A tryptophan sits on a beta strand of the target, a septum formation family protein from Streptosporangiaceae, offering both a broad ring to lie against and a hydrogen-bonding partner. The binder is an antibody Fv. Every structure and binding effect described here is a computed estimate, untested by experiment.

Target sequence: MAEAECWSGLLVMAGDASAGRVGCEETHYWETYAVATLPSDVSTHVQQVVEKNPTVKKVCASRIMLASRYGDARKIAAGKWRSTVLPPSKQQFADGDRTYRCLGGILGPEETGTLFRPS

Starting binder: VH: EVQLLESGGGLVQPGGSLRLSCAASGFSLSDYNMAWVRQAPGKGLEWVSRISWDGSSTHYADSVKGRFTISRDNSKNTLYLQMNSLRAEDTAVYYCAGAKIYKSISDSFGTLVVYEHWGQGTLVTVSS VL: DIQMTQSPSSLSASVGDRVTITCRASQSINIFLAWYQQKPGKAPKLLIYKASSLYTGVPSRFSGSGSGTEFSLTISGLQPDDFATYYCQQINRLPYTFGQGTKVEIK

The predicted pose of the binder on its target:
């Protein structure tokens, strides 16, 4: 990923996930720390299913998130970090898009700036 | 049958307090992120507050911060709004509303919500 | 706060008409917009989420479109049950603000 990606939040309706892209200087809950392709054994876009896939769990693992931190973010206690998975939407998946994102954030109020990339 | 029923509205003097309740039936409130939305007589909808399914995350509109407290008791299947230091501009019908969760970490943190289920509202009138 | 502006504030229409209501956001909200219908004395009902996704049980004569800052709700073939007030709501960032409403009345 070439540029920081920041998200205001994650909407899940009937398992179909979408995230609100925002500028990283605006308030947000999530930032992308990894982008990958769904393994061939994943046959659904449903967020609860995708996040539990063993390969997806390995790619989005907390240790990967913590190792991906930039600058002062490295000083924030490990226990405050949260991660989630943004799969392709239902329509994107139906169109053959298998790209998913690992999103990381800090438990608490919304943040500004970047955690995983220089701004 | 999924139903939300608000209660606790009434007439109160400026500076007074009221506690609203929203009782859920036909489903478990613990499966829902919940909100209060109000509507002044003859006016539009105004989002007031939200609380996550487990109670770990709350947010308030600036107009009510410090005066209103949202809470929930999942064992009683009930959502609450404690309203203190009431003002005339708080006069409104108060609705509770719910957004279903799918039991992921994001449902407690960093969640965007769309309100699928609404109660019928309870009227709060703040007047001397 | 993101301000949501609806137009028109009200309109009069006949059964069978096609009506379009617009909603403008003061800054980009991507596709994170919902539409609600409200009848007098009743709670709002969800019609559309994510700008264009029809909620379960909503008649197909309702459709939504738009992204960024400009959105619309269209009712194709207006029915007696559709005379109500319609609200947009942005759900991109807190506070989740509503438009001021559009009242659709019988001509």

Numbering runs sequentially along each chain. The prefixes H: and L: mark the binder's heavy and light chains, and unprefixed residues belong to the target.

At the start, CDR-H3 makes much of the contact. H:Phe109 rests against the tryptophan, Trp30, and its neighbors, while H:Gly110 and H:Leu112 form backbone hydrogen bonds with Leu10 on a target strand. The light chain covers Leu11, Met13 and the stretch from Ser18 to Gly20.

The first trial is H:S106P, in CDR-H3, and the thing to know is that it strengthens the predicted interaction. The serine only grazes Leu10, Trp30 and Thr84, whereas proline settles against Trp30 and Arg82. Its nonpolar ring probably suits the tryptophan and may steady the loop. Elsewhere, L:Arg93 gains a salt bridge with Glu110, and H:Tyr102 leaves Met13 and Ala14. The proline is kept.

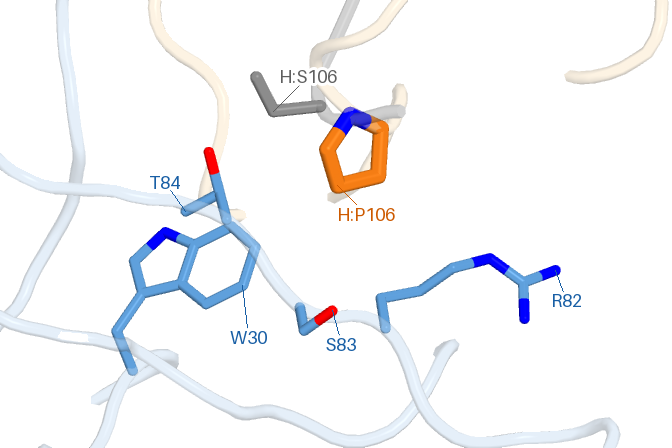
H:S106P near Trp30 and Arg82, with the old binder laid onto the new pose, the old side chain gray, the new one orange and target residues blue. These views use one predicted model apiece and draw its polar contacts as dashes; the text counts only contacts that most of the models share.

Against the target, H:L112P makes for a far worse predicted binder. This CDR-H3 leucine lies along Gly9, Leu10 and Leu11, which proline hardly reaches. The backbone bond to Leu10 disappears, as do those from H:Gly110 to Leu10 and Trp30. Proline lacks an amide hydrogen and restricts the backbone, so it likely disrupts the strand pairing. Leucine stays.

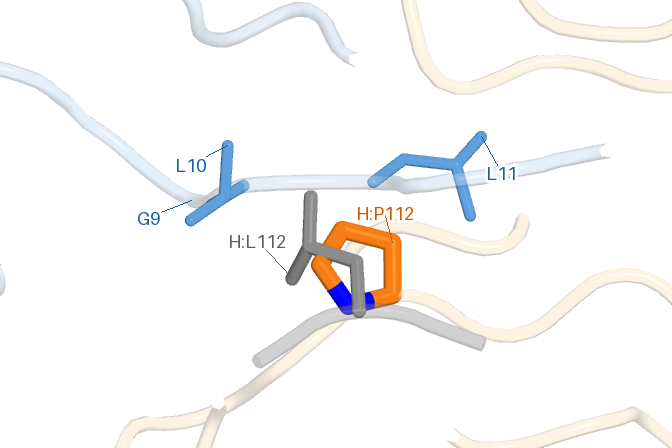
H:L112P beside Gly9, Leu10 and Leu11.

Carrying H:Y102N in CDR-H3, the binder is expected to attach about as firmly as the best design so far. Tyrosine contacts Val12 and Gln48 and hydrogen-bonds to the latter. Asparagine gives up Val12 but still touches Gln48 and bonds to Gln47, apparently an even trade beside this polar helix. The replacement is not adopted.

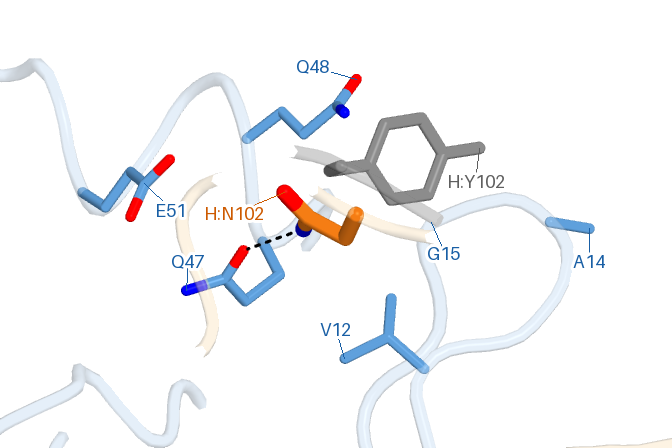
H:Y102N with Val12, Gln47 and Gln48.

The next trial, H:I105V + H:V113L, leaves the modeled interaction essentially alone. Both replacements are conservative and lie in CDR-H3. The shorter H:Val105 keeps Val12 but loses Gln47, and H:113 only brushes Leu11 either way. New contacts from H:Ser104 to Gln47 and Glu51, and from H:Tyr102 to Ala14, may compensate. Neither replacement is retained.

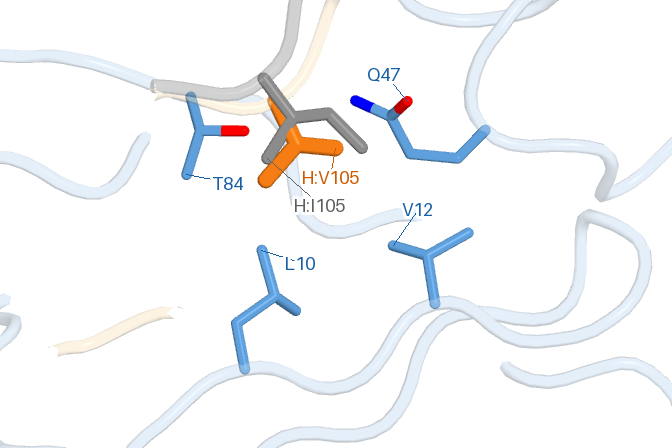
H:I105V near Val12 and Gln47.

H:Y102F + H:D107N, also in CDR-H3, makes for a much worse binder in the prediction. Phenylalanine touches Val12, Met13 and Gln48 but lacks the hydroxyl and loses the hydrogen bond to Gln48. At H:107, a charged residue skimming Leu107 becomes a neutral one lying against Trp30, and H:Ser108 leaves Tyr29. The missing hydroxyl, the missing charge or both could be responsible. The pair is discarded.

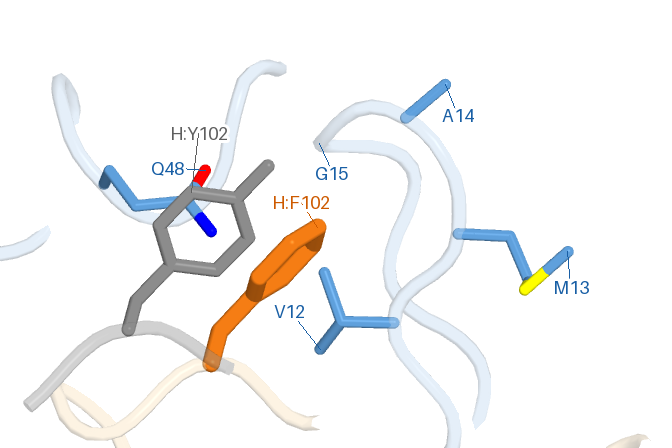
H:Y102F among Val12, Met13 and Gln48.

With L:R93G in CDR-L3, the binder is predicted to attach less firmly. Arginine forms a salt bridge with Glu110 on a target loop, while glycine makes no lasting contact. H:Ser108 also loses Tyr29. The lost charge pair is the likeliest explanation, and arginine remains.

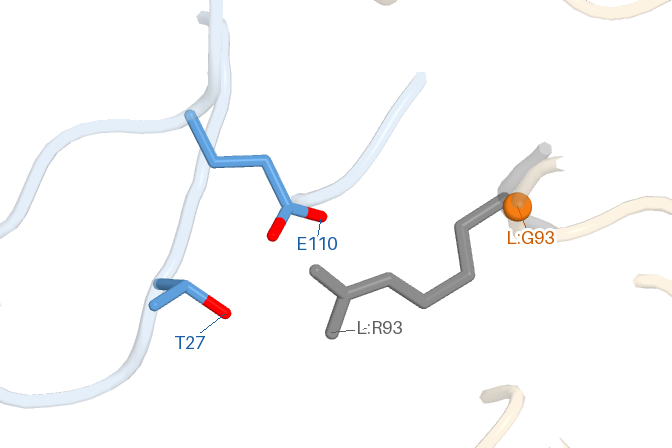
L:R93G near Thr27 and Glu110.

The thing to know about L:F32G + L:Y49K is that it greatly weakens the predicted interaction. L:Phe32, in CDR-L1, covers Leu11, Ser18, Ala19 and Gly20, and the framework residue L:Tyr49 lies against Met13. The variant has no reliable modeled placement, so its contacts are unknown. Stripping aromatic cover from this largely nonpolar patch is a plausible cause, though the two effects cannot be separated. Both rings stay.

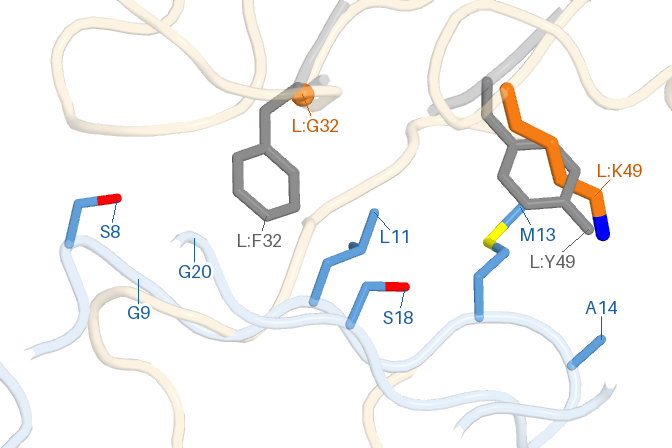
L:F32G + L:Y49K near Leu11, Met13, Ser18 and Gly20, with the variant laid onto the earlier design's pose.

Against the target, H:T111V + L:S52D makes for a better predicted binder. H:111, in CDR-H3, goes from grazing Leu10 and Trp30 to grazing only Leu10, and L:52, in CDR-L2, has no persistent contact before or after. The larger changes are elsewhere: H:Tyr102 regains Met13 and bonds to Gln48 through the backbone, and H:Lys103 settles against Glu51, while H:Ser104 loses Glu51, H:Ile105 loses Val12 and H:Pro106 loses Trp30. These contacts do not clearly explain the gain or credit either replacement. Both go forward.

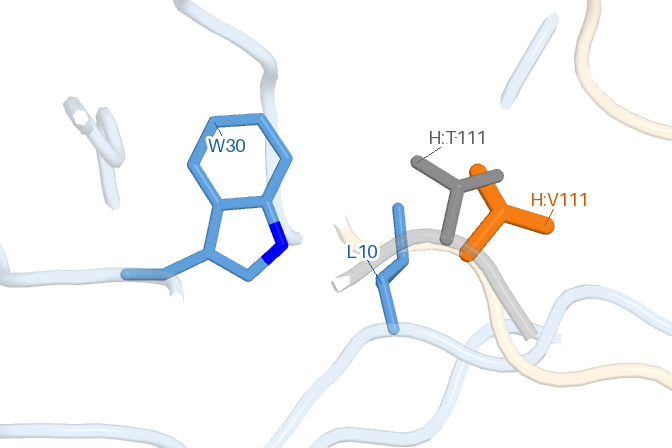
H:T111V beside Leu10 and Trp30.

Carrying H:G110K in CDR-H3, the binder is expected to hold far less firmly. Lysine keeps the backbone bond to Leu10, touches Gly9 and Tyr29, and forms a salt bridge with Glu110. But glycine's bond to Trp30 is gone, the binder shifts, and H:Tyr102 and H:Lys103 lose contacts. There seems to be no room for this side chain without displacing the loop, so glycine stays.

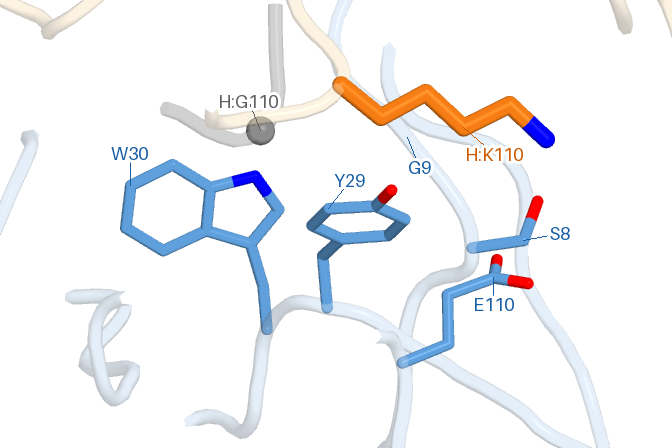
H:G110K with Gly9, Tyr29, Trp30 and Glu110.

Tried on the current best design, H:Y102N weakens the modeled interaction. Tyrosine now lies against Val12, Met13 and Ala14 and has its backbone bond to Gln48, while asparagine offers only a bond to Gln47. H:Lys103 also loses its salt bridge with Glu51. The same replacement was neutral earlier, perhaps because the ring then had less to lose. Tyrosine is retained.

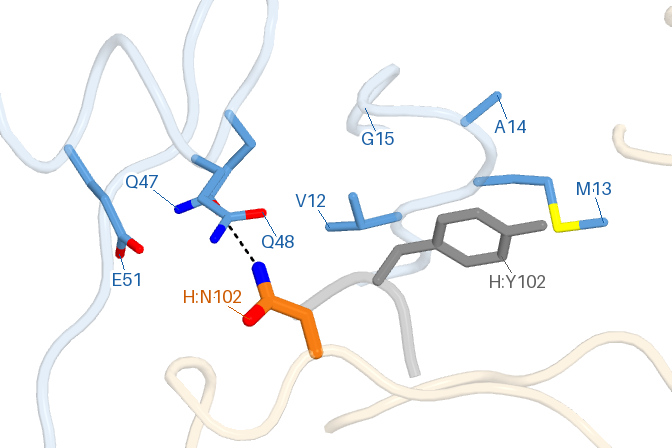
H:Y102N near Val12, Met13, Ala14, Gln47 and Gln48.

H:E116D, in CDR-H3, makes for a binder predicted to be about unchanged. Glutamate reaches Met13 and the shorter aspartate does not, and H:Lys103 no longer rests against Glu51. A charged residue's touch on methionine is probably worth little. The replacement is set aside.

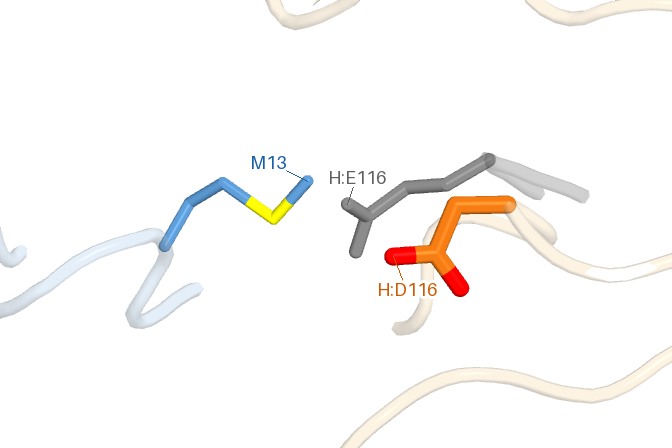
H:E116D beside Met13.

With H:I101A in CDR-H3, the binder is expected to attach more firmly. Neither isoleucine nor alanine keeps contact with the target. Next door, however, H:Tyr102 trades Met13 and Gln48 for hydrogen bonds to Gln47 and Glu51, while H:Lys103 stops leaning on Glu51. The smaller side chain may let the loop turn tyrosine toward these polar partners. Alanine joins the best design so far.

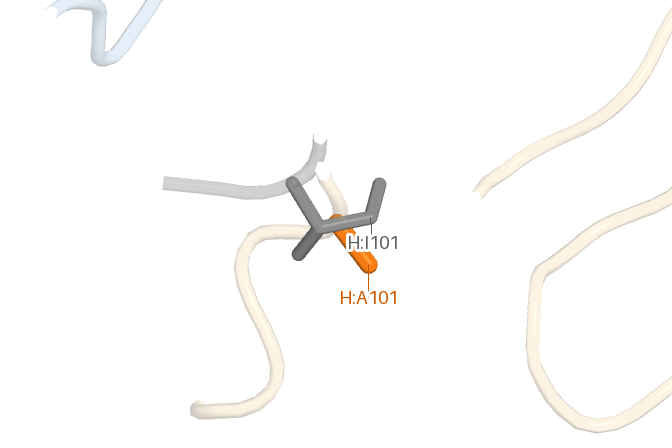
H:I101A, with no target residue close enough to be drawn.

The thing to know about H:V114G is that it sharply weakens the predicted interaction. This CDR-H3 valine fits against Leu11 and Met13, which glycine scarcely touches. L:Phe32 also loses Ser18, and L:Asn92 loses a hydrogen bond to Ser8. Removing the side chain probably leaves a hydrophobic gap and loosens the loop. Valine stays.

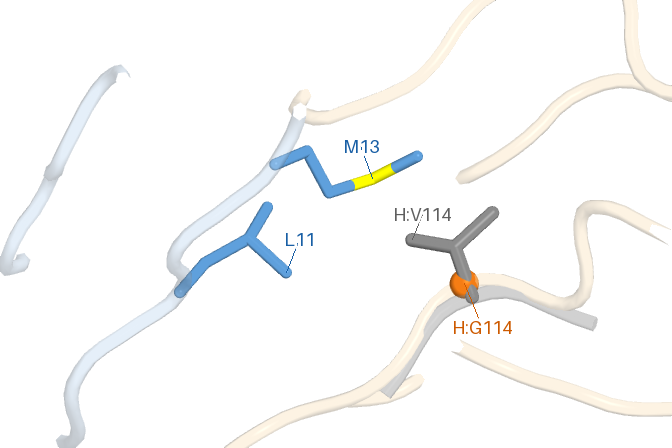
H:V114G beside Leu11 and Met13.

Against the target, H:G110Y makes for a far worse modeled binder. Tyrosine keeps the backbone bond to Trp30, lies against Tyr29, Trp30, Ile106 and Leu107, and bonds to the target backbone from Ile106 to Gly108. Yet the bond to Leu10 is lost, and H:Phe109 leaves Trp30, Arg82 and Gly105. As with lysine, a bulky side chain appears to buy new contacts at the expense of better ones. It is not kept.

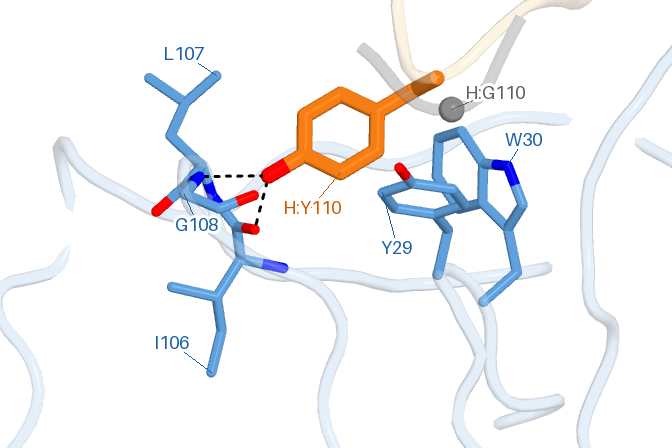
H:G110Y among Tyr29, Trp30, Ile106, Leu107 and Gly108.

Carrying H:D107Y in CDR-H3, the binder is predicted to attach much less firmly. In the best design so far, this aspartate forms a salt bridge with Arg82. Tyrosine finds no stable partner, and H:Phe109 loses Arg82 too. The negative charge may help hold that arginine in place. The earlier pair containing H:D107N also lacked this charge, although the bridge was not seen at that stage. Aspartate remains.

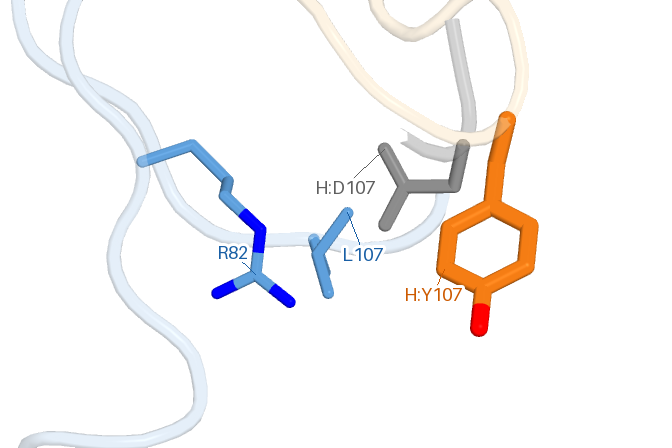
H:D107Y near Arg82 and Leu107.

The best design overall is H:I101A + H:S106P + H:T111V + L:S52D. Its modeled interface is confident, and it is predicted to bind far better than the starting binder.

Final binder: VH: EVQLLESGGGLVQPGGSLRLSCAASGFSLSDYNMAWVRQAPGKGLEWVSRISWDGSSTHYADSVKGRFTISRDNSKNTLYLQMNSLRAEDTAVYYCAGAKAYKSIPDSFGVLVVYEHWGQGTLVTVSS VL: DIQMTQSPSSLSASVGDRVTITCRASQSINIFLAWYQQKPGKAPKLLIYKADSLYTGVPSRFSGSGSGTEFSLTISGLQPDDFATYYCQQINRLPYTFGQGTKVEIK

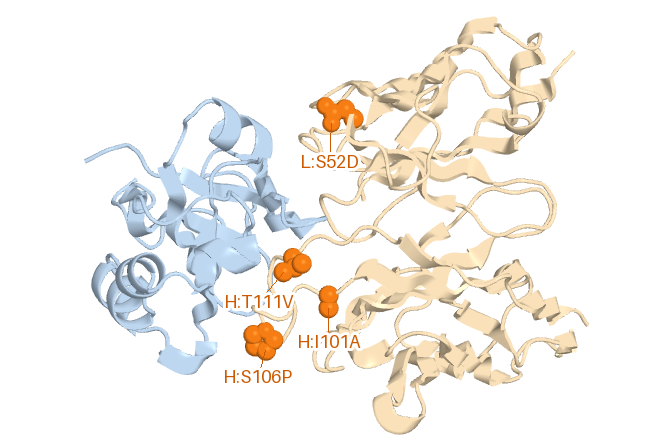
The whole final complex, with the target pale blue, the binder pale orange and side chains that differ from the start as orange spheres.

The predictions favor a binder that pairs its backbone with Leu10, using glycine at H:110 and leucine at H:112. They favor hydrophobic cover for Leu11 and Met13, from H:Val114 and from the aromatic rings of L:Phe32 and L:Tyr49, which were tested only together. H:Phe109, never itself replaced, covers the Trp30 patch. Around this core, the target appears to want an acid at H:107 facing Arg82, a base at L:93 facing Glu110, and tyrosine at H:102 reaching both Val12 and the polar helix residues Gln47 and Glu51.

Proline at H:106 and alanine at H:101 are also favored, probably for how they shape CDR-H3. The changes to avoid are proline at H:112, bulk at H:110, loss of the hydrophobic side chains over Leu11 and Met13, and removal of either charge pair.